Student: The target is a DUF952 domain-containing protein from Acetobacteraceae. What are the sequences?

Tutor: Residues are numbered straight along each chain, not by an antibody scheme.

Target: MSQSLCHVATEADWSAAQAGEVYAPAALARDGFLHCCTEAQLGFVLARHFTGATGLLVLRFDPDRVGAAIEWVRSEPDQDPFPHLFGPLPTAAIVSATPA

Starting antibody, heavy-chain then light-chain: VH: EVQLLESGGGLVQPGGSLRLSCAASGFTLNKSLMNWVRQAPGKGLEWVSSIFYNVGLTYYADSLKGRFTISRDNSKNTLYLQMNSLRAEDTAVYYCARFYESKLDIWGQGTLVTVSS VL: QSVLTQPPSASGTPGQRVTISCTGTSSNIGADAEVSWYQQLPGTAPKLLIYGNNKRASGVPNRFSGSKSGTSASLAISGLRSEDFADYYCGTHGSDPGGYVFGGGTRLEIK

A model of the two together, with the target as the first chain:
């Protein structure tokens, strides 16, 4: 199995995805991609972008089972790149959903 | 050099159909949320439709009421807009544009669709 | 559709500074929606001018600047030049998934 990637989701968006076949929150179309990270990056992401937030889940998914392209993007010159998923995340590619 | 080139516009009667094409060069569309945006003569810009090119997830303006279909051909790096049941108010220049990171950063030069008796 | 309101026209003389407003709602501009600005020269396609409220697109001179406050965004153009004669549109995401909305456009005249 390829190394999983992570996406931080709300409980509401995850629940909506389970009623269908894809995870496609409003932010996907707003931004043009889903923000993702590696397991090693997850602590940084939660601290920087989600401090104090509740009702969050970490979706772990198999990058080989998504149909959309993944681009590794460096937001700052001295920062490691983060994976951006340019499309919806199929629920079949999600291997776990655990509380953040 | 990155470019988008629309084609397929022309004169069509009300109730008719037309298919627009948008060919990309200098980049591939597989990481793009691609868009059609139209502009009626002397009027402003109006978003029409979007597609995540790689996977085919689509979005449409409510005003189209199912008359237009956005699609793509992965093998040709080309986006399409099928327009059916055309009306006079659909007369416009139709642009394709790339949406990347919350902005429309690459635009084609447009193709004119005229719907007139 | 969300309505982004722009004045239909603006004018200035060479060398002056003008601002063009884009007024939205608490549900779009007031709710952290990022605003972009597009320039459309006569007879041409739009091109991206400002993104992320205040960041200039590649090749855009620093006399163009953007800002956002409350439910409004502004495009400022300093040192006006004759080539700045164009229509200017603000844009942001709409309320519907996948939707994008533009302001009505502002025709800038250089007198």
């Amino acid at each position: 199995m390829s190394q999983s990637l992570c996406h931080v989701a709300t409980e509401a968006d995850w629940s909506a995805a389970q009623a269908g076949e894809v995870y496609a929150p409003a932010a996907l179309a707003r931004d043009g991609f889903l923000h993702c990270c590696t397991e090693a990056q997850l602590g940084f992401v939660l601290a920087r972008h989600f401090t104090g937030a509740t009702g969050l889940l970490v979706l772990r998914f198999d990058p080989d089972r998504v149909g959309a392209a993944i681009e590794w993007v460096r937001s700052e010159p001295d920062q490691d790149p983060f994976p951006h998923l340019f499309g919806p995340l199929p629920t079949a590619a999600i291997v776990s959903a655990t509380p953040a | 050099e990155v470019q988008l080139l629309e084609s397929g516009g022309g004169l069509v009667q009300p109730g008719g159909s037309l298919r627009l094409s948008c060919a990309a060069s200098g980049f591939t569309l597989n990481k793009s949320l691609m868009n059609w945006v139209r502009q009626a003569p002397g009027k402003g810009l109006e978003w029409v439709s979007s597609i995540f090119y790689n996977v085919g997830l689509t979005y449409y303006a409510d005003s189209l009421k199912g008359r237009f279909t956005i699609s793509r051909d992965n093998s040709k790096n080309t986006l399409y807009l099928q327009m059916n049941s055309l009306r006079a108010e659909d007369t416009a220049v139709y642009y394709c544009a790339r949406f990347y990171e919350s902005k429309l950063d690459i635009w084609g030069q447009g193709t004119l669709v005229t719907v007139s008796s | 559709q969300s309505v982004l309101t722009q004045p239909p026209s603006a004018s200035g003389t060479p060398g002056q500074r003008v601002t063009i407003s884009c007024t939205g709602t608490s549900s779009n501009i007031g709710a952290d929606a990022e605003v972009s600005w597009y320039q459309q020269l006569p007879g041409t396609a739009p091109k991206l001018l400002i993104y992320g409220n205040n960041k200039r697109a590649s090749g855009v001179p620093n006399r163009f600047s953007g800002s956002k406050s409350g439910t409004s965004a502004s495009l400022a153009i300093s040192g006006l030049r004759s080539e700045d004669f164009a229509d200017y549109y603000c844009g942001t995401h709409g309320s519907d998934p996948g939707g994008y909305v533009f302001g009505g456009g502002t025709r800038l005249e250089i007198k």

Every structure and binding effect we discuss is a computed prediction; nothing here has been measured.

Student: The first round makes three heavy-chain replacements. Lys31Pro is in CDR-H1, where Lys31 lies against target Ala69, Glu71 and Phe86. Asn54Ser is in CDR-H2, where Asn54 only grazes target Gly67 and Ala68. Phe99Lys is in CDR-H3, where Phe99 rests on target Arg30, Asp31 and Gly32. Is complex formation favoured or disfavoured?

Tutor: Predicted to be favoured, by a clear margin, so all three carry forward. Pro31 keeps the contacts of Lys31. The Ser54 side chain hydrogen-bonds to the backbone of target Ala69, and that of Lys99 to the backbone of target Ala29. Heavy-chain Leu33 now reaches target Ala29 and Gly32, though heavy-chain Tyr100 loses its hydrogen bond to target Glu71. The new polar contacts may explain the gain, but the three replacements were not separated.

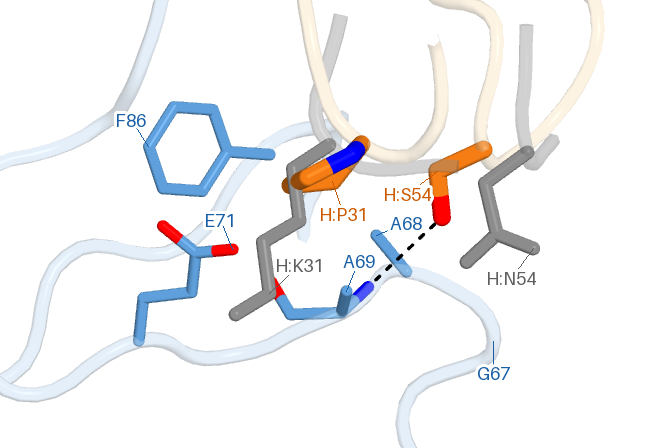
Heavy-chain Lys31Pro and Asn54Ser near target Gly67, Ala68, Ala69, Glu71 and Phe86, with old side chains gray, new ones orange and target residues blue. Only one of the repeated predictions is pictured each time, with dashes for its possible hydrogen bonds; the text counts only contacts that most of the models share.

Student: Next come heavy-chain Phe52Leu, Leu57Asp and Glu101Asp. Phe52, in CDR-H2, sits among target Leu28, Ala29, Gly32, Phe86 and Gly87. Leu57, also in CDR-H2, rests on target Pro88. Glu101, in CDR-H3, touches target Phe33 and pairs with target Asp31, backbone to backbone. Affinity-enhancing or affinity-reducing?

Tutor: Expected to be strongly reducing, so the best design so far is unchanged. The model no longer places the antibody with confidence, which leaves no new contacts to read. One likely factor is Asp57, which sets a charge where a greasy side chain met a proline. The round cannot say how much each replacement matters.

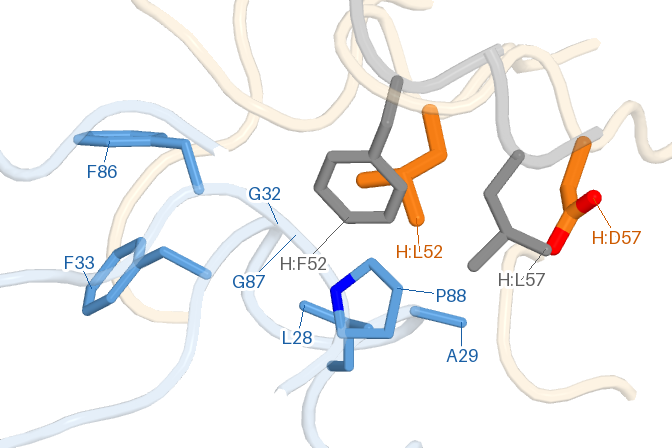
Heavy-chain Phe52Leu and Leu57Asp near target Leu28, Ala29, Gly32, Phe33, Phe86, Gly87 and Pro88.

Student: The third round combines heavy-chain Ser54Ala, heavy-chain Tyr100His and light-chain Pro97Tyr. Ser54 holds that hydrogen bond to the backbone of target Ala69, Tyr100 lies against target Phe33 and Phe86, and Pro97, in CDR-L3, sits at the edge of target Ala29. Does this strengthen or weaken binding?

Tutor: Predicted to weaken it greatly, so none of the three is kept. Again there is no trustworthy placement to inspect. Alanine's side chain cannot hydrogen-bond, so losing the Ser54 contact probably contributes, but the other two changes may matter as much.

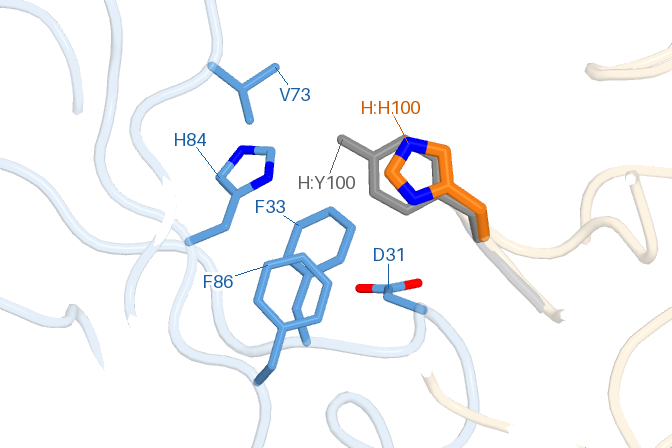
Heavy-chain Tyr100His laid onto the earlier design's pose, near target Asp31, Phe33, Val73, His84 and Phe86.

Student: Now three heavy-chain replacements in CDR-H2: Ser54Tyr, Val55Arg and Tyr59Asp. Ser54 bonds to the backbone of target Ala69, Val55 touches target Ala68, and Tyr59 covers target Ala29. Is complex formation favoured?

Tutor: Predicted to be disfavoured, and heavily; the best design so far stands. The interface is not confidently modelled, so contacts cannot be compared. These positions face small target residues, and together the replacements bring in bulk and charge, which is a plausible reason for the drop.

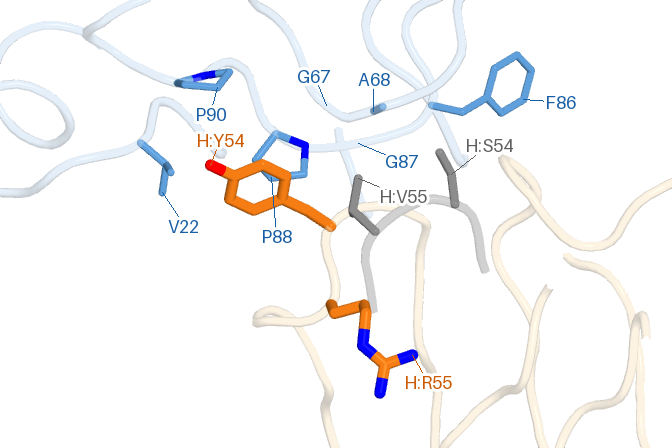
Heavy-chain Ser54Tyr and Val55Arg laid onto the earlier design's pose, near target Val22, Gly67, Ala68, Phe86, Gly87, Pro88 and Pro90.

Student: This round pairs heavy-chain Lys99Asn with light-chain His93Asp. Lys99 touches target Arg30 and hydrogen-bonds to the backbone of target Ala29; His93, in CDR-L3, also lies against target Arg30. What is expected?

Tutor: Expected to be affinity-reducing, by a large margin, so both are dropped. The model gives no dependable view of either new side chain. Asparagine is shorter than lysine and may not reach the same partners, but the pair was tested together, so His93Asp is neither blamed nor cleared.

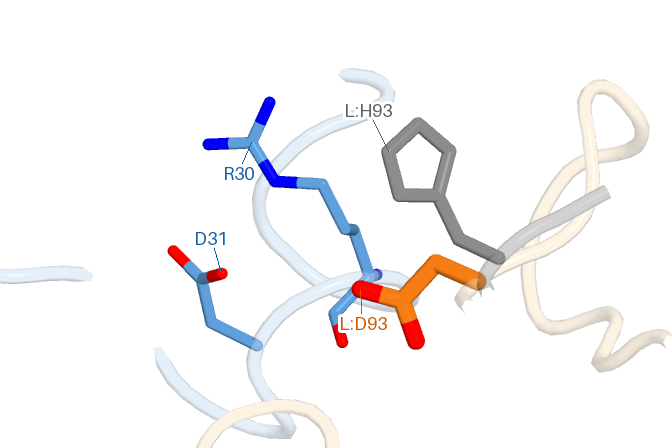
Light-chain His93Asp laid onto the earlier design's pose, near target Arg30 and Asp31.

Student: Next are heavy-chain Pro31Asp, Ser54Lys and Tyr100Trp. Pro31 touches target Ala69, Glu71 and Phe86; Ser54 bonds to the backbone of target Ala69; Tyr100 lies on target Phe33 and Phe86. Stronger or weaker?

Tutor: Predicted to be much weaker, so the best design so far stays put. No reliable arrangement emerges from the model. Asp31 would bring a negative charge close to target Glu71, also negative, and that repulsion may be part of the problem. Lys54 and Trp100 remain possible contributors.

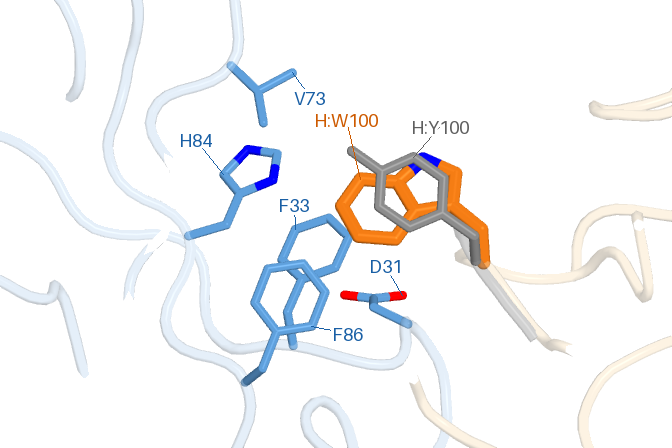
Heavy-chain Tyr100Trp laid onto the earlier design's pose, near target Asp31, Phe33, Val73, His84 and Phe86.

Student: Then heavy-chain Leu33Lys, Phe52Tyr and Ser54Asp. Leu33 rests on target Ala29 and Gly32, Phe52 fills the space among target Leu28, Ala29, Gly32, Phe86 and Gly87, and Ser54 keeps its hydrogen bond to target Ala69. Favoured or disfavoured?

Tutor: Complex formation is predicted to be strongly disfavoured, and nothing carries forward. The new contacts cannot be read with confidence. Lys33 replaces a greasy side chain with a charged one beside small target residues, a likely handicap, though the round doesn't isolate it from Phe52Tyr or Ser54Asp.

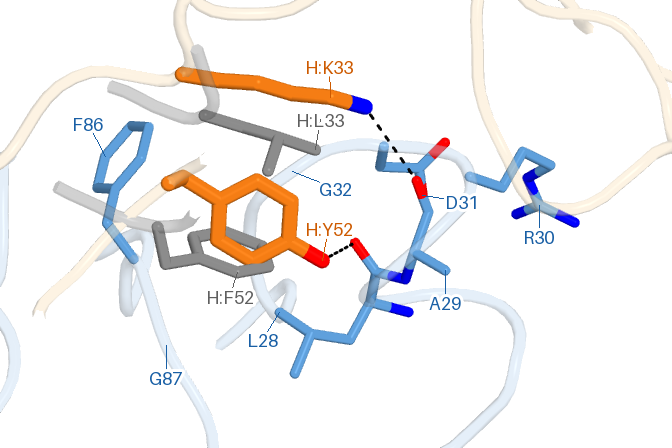
Heavy-chain Phe52Tyr and Leu33Lys near target Leu28, Ala29, Arg30, Asp31, Gly32, Phe86 and Gly87.

Student: Here are two heavy-chain replacements, Thr28Asn in CDR-H1 and Tyr53Phe in CDR-H2. Neither old residue has a steady contact with the target. Would they affect affinity at all?

Tutor: They are expected to be affinity-enhancing, by a large margin, and both join the best design so far. Neither new side chain touches the target steadily. Nearby, heavy-chain Ser54 now also lies against target Ala68 and Ala69, and Val55 gains target Gly67, while Pro31 lets go of target Ala69. Those shifts are modest, and the contacts don't really explain so large a gain.

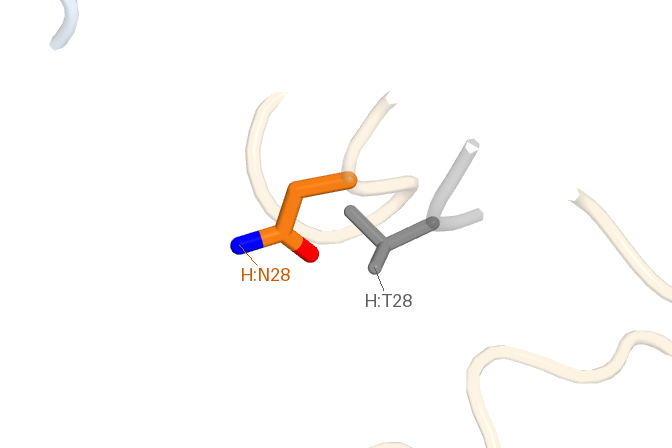
Heavy-chain Thr28Asn, with no target residue close enough to be drawn.

Student: Now two light-chain replacements, Ile29Leu in CDR-L1 and Gly99Ser in CDR-L3, again at positions without steady target contact. Stronger or weaker?

Tutor: Neither; predicted binding stays about the same, and the pair is not carried forward. Both new residues remain off the target. Elsewhere, heavy-chain Tyr100 gains a hydrogen bond to target Glu71 and Val55 gains target Pro88, but Ser54 loses its packing against target Ala68 and Ala69. Those gains and losses may roughly cancel.

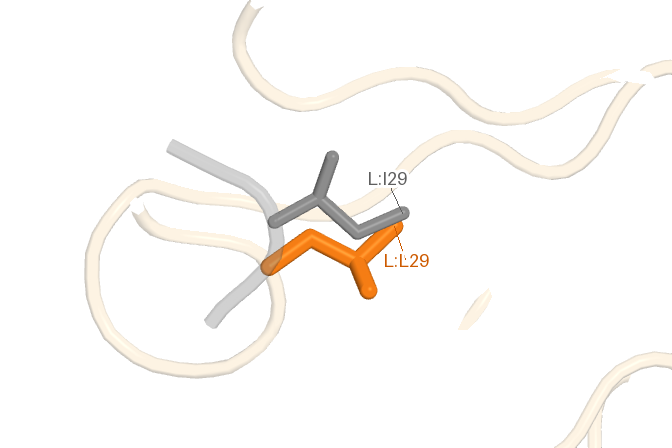
Light-chain Ile29Leu, with no target residue close enough to be drawn.

Student: This round has heavy-chain Lys103Arg in CDR-H3, with light-chain Ala31Asp in CDR-L1 and Tyr100Phe in CDR-L3. None of the old residues steadily touches the target. Is the complex favoured?

Tutor: Predicted to be disfavoured, plainly though not drastically, so the best design so far holds. The new residues don't meet the target either, and the contacts offer no explanation.

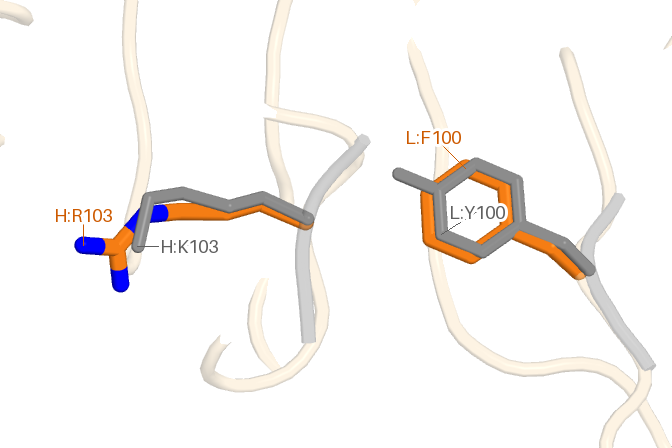
Heavy-chain Lys103Arg and light-chain Tyr100Phe, with no target residue close enough to be drawn.

Student: Next, heavy-chain Leu104Phe, light-chain His93Asp and light-chain Pro97Val. Leu104, in CDR-H3, has no steady target contact, His93 lies on target Arg30, and Pro97 just grazes target Ala29. Enhancing or reducing?

Tutor: Expected to be enhancing, by a clear margin, so all three are kept. Asp93 still lies against target Arg30, and Val97 now rests on target Ala26. Phe104 stays away from the target. Heavy-chain Ser102 trades its side-chain hydrogen bonds for a backbone-to-backbone one with target Arg30. Asp93 places a negative charge beside a positive one, which probably helps, but no replacement was tested alone.

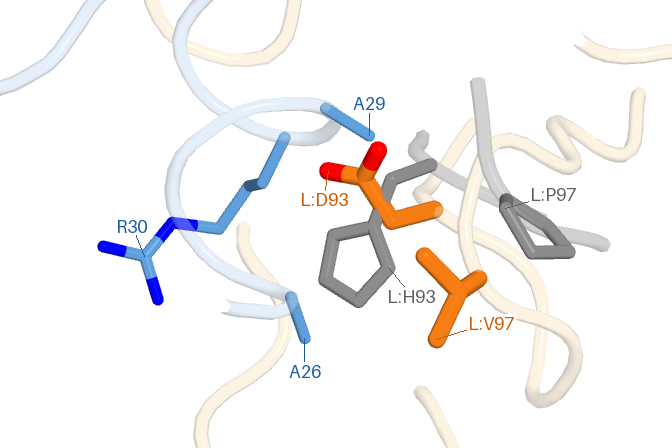
Light-chain His93Asp and Pro97Val near target Ala26, Ala29 and Arg30.

Student: Now heavy-chain Asn30Tyr in CDR-H1 and Tyr59Arg in CDR-H2. Asn30 skims target Ala69, and Tyr59 covers target Ala29. Does binding strengthen?

Tutor: It is predicted to weaken, by a clear margin, so neither is kept. Tyr30 does settle against target Ala69, and Arg59 stays on target Ala29. However, heavy-chain Leu33 loses target Ala29 and light-chain Val97 loses target Ala26. A charged arginine may suit small, nonpolar Ala29 less well than tyrosine does.

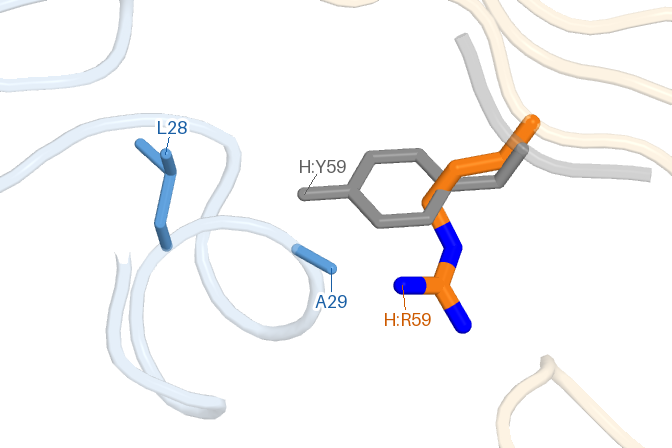
Heavy-chain Tyr59Arg near target Leu28 and Ala29.

Student: Then heavy-chain Phe52Leu, Ser54Gly and Tyr100Phe. Phe52 touches target Leu28, Gly32, Phe86 and Gly87. Ser54 lies on target Ala68 and Ala69 and hydrogen-bonds to the backbones of Ala69 and Phe86. Tyr100 touches target Phe33 and Phe86 and hydrogen-bonds to target His84. Favoured?

Tutor: Predicted to be disfavoured, clearly, so the best design so far is unchanged. Leu52 keeps target Leu28 and Gly32 only, Gly54 has no steady contact, and Phe100 keeps just target Phe33. The likely reason is the loss of polar groups: glycine has no side chain to hydrogen-bond, and phenylalanine lacks tyrosine's hydroxyl.

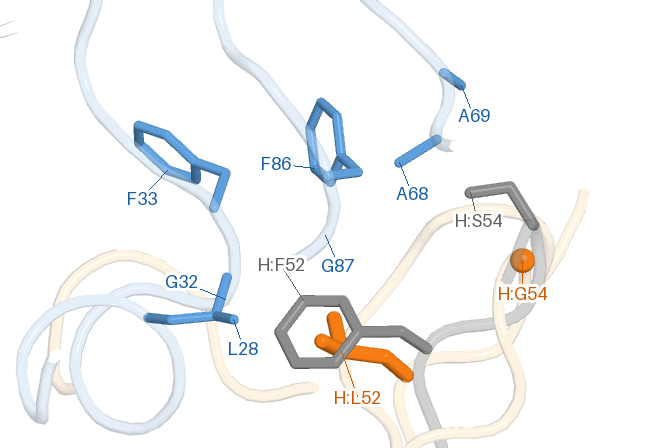
Heavy-chain Phe52Leu and Ser54Gly near target Leu28, Gly32, Phe33, Ala68, Ala69, Phe86 and Gly87.

Student: Next are heavy-chain Ser32Ile, Phe52Ser and Glu101Asp. Ser32, in CDR-H1, brushes target Phe86. Phe52 touches target Leu28, Gly32, Phe86 and Gly87, and Glu101 touches target Phe33 and pairs with the backbone of target Asp31. What is expected?

Tutor: Expected to be strongly affinity-reducing, and all three are set aside. The modelled complex is too uncertain to show new contacts. Serine is too small and polar to replace phenylalanine's broad greasy surface, so Phe52Ser is a reasonable suspect, not a proven one.

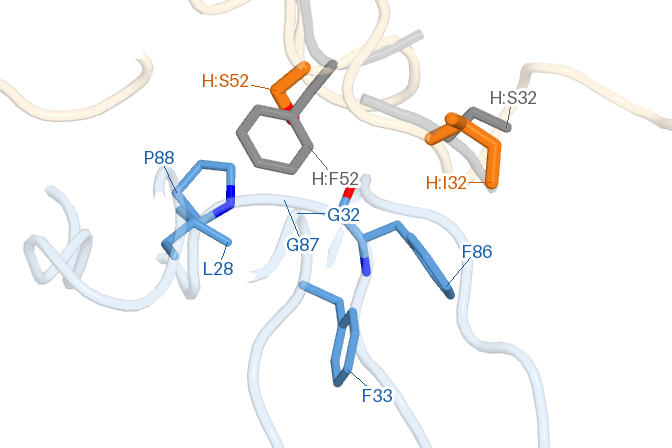
Heavy-chain Phe52Ser and Ser32Ile laid onto the earlier design's pose, near target Leu28, Gly32, Phe33, Phe86, Gly87 and Pro88.

Student: This round tries heavy-chain Pro31Ser, Leu57Ile and Tyr59Trp. Pro31 touches target Glu71 and Phe86, Leu57 rests on target Pro88, and Tyr59 covers target Ala29. Stronger or weaker?

Tutor: Predicted to be far weaker, so the best design so far stays. Yet Ser31 gains a hydrogen bond to target Glu71 and still touches Phe86, while Ile57 and Trp59 keep their partners. The visible losses are next door: heavy-chain Ser54 gives up target Ala68 and its bond to the Ala69 backbone, and Val55 gives up target Gly67. Bulkier tryptophan may disturb the fit, but that is uncertain.

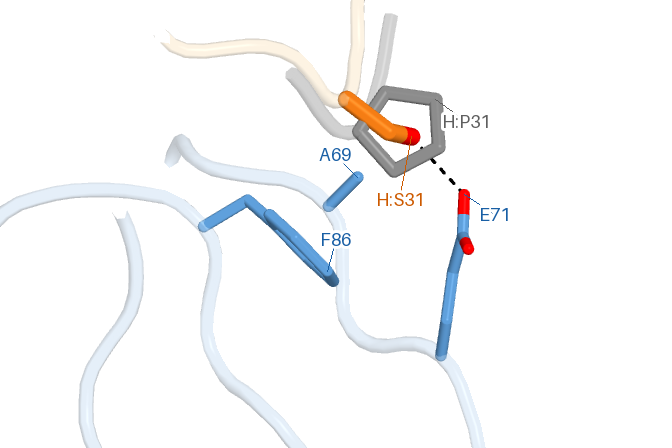
Heavy-chain Pro31Ser near target Ala69, Glu71 and Phe86.

Student: And heavy-chain Leu57Thr, Tyr59Glu and Ser102Thr? Leu57 rests on target Pro88, Tyr59 on target Ala29, and Ser102 pairs with target Arg30, backbone to backbone.

Tutor: Complex formation is predicted to be strongly disfavoured, so none is kept. Thr57 still touches target Pro88, and Thr102 keeps its backbone bond and adds packing on target Arg30. Glu59, though, scarcely meets target Ala29; a charged side chain is probably a poor match there. Heavy-chain Ser54 also loses its bond to the Phe86 backbone, and light-chain Val97 loses target Ala26.

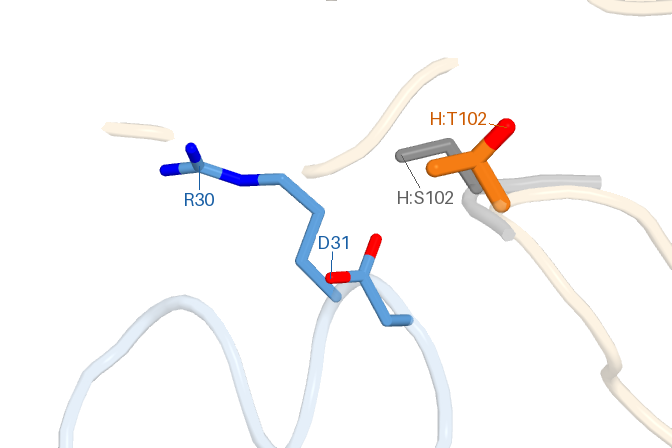
Heavy-chain Ser102Thr near target Arg30 and Asp31.

Student: So which design ends up best?

Tutor: The one from the round with light-chain His93Asp and Pro97Val, predicted to bind far better than the start. Its heavy-chain carries Thr28Asn, Lys31Pro, Tyr53Phe, Asn54Ser, Phe99Lys and Leu104Phe.

Final antibody, heavy-chain then light-chain: VH: EVQLLESGGGLVQPGGSLRLSCAASGFNLNPSLMNWVRQAPGKGLEWVSSIFFSVGLTYYADSLKGRFTISRDNSKNTLYLQMNSLRAEDTAVYYCARKYESKFDIWGQGTLVTVSS VL: QSVLTQPPSASGTPGQRVTISCTGTSSNIGADAEVSWYQQLPGTAPKLLIYGNNKRASGVPNRFSGSKSGTSASLAISGLRSEDFADYYCGTDGSDVGGYVFGGGTRLEIK

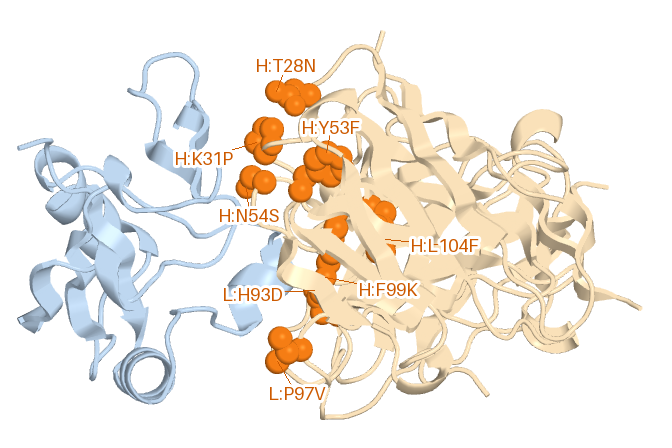
The whole final complex, target pale blue and antibody pale orange, with side chains that differ from the start as orange spheres.

Student: What does this target want from a binder?

Tutor: The predictions favor a greasy, close-fitting heavy-chain centre. Phe52 spans target Leu28, Gly32, Phe86 and Gly87; leucine, tyrosine and serine all appear only in losing rounds. Leu33, Leu57 and Tyr59 cover target Ala29, Gly32 and Pro88, and charge there is best avoided. Even milder swaps at 57 and 59 sit in losing rounds.

Around that centre, small and polar details seem to count. Position 54 favors serine, small enough for target Ala68 and Ala69 and able to hydrogen-bond; alanine, glycine and larger or charged side chains all come in losing rounds. Tyr100 offers both an aromatic ring and a hydroxyl, and histidine, tryptophan and phenylalanine fare no better in company. Keep Pro31 near target Glu71, and avoid a negative charge there.

At target Arg30, light-chain Asp93 looks suitable, although it also appears in one losing round, beside Lys99Asn. Heavy-chain Lys99 is worth keeping, as are Glu101 and Ser102, which pair through their backbones.

Student: How firm are those lessons?

Tutor: Only moderately. Every round combined replacements, so no single one is proven responsible. And Thr28Asn with Tyr53Phe is a reminder that residues off the target can shift the prediction for reasons the contacts don't show.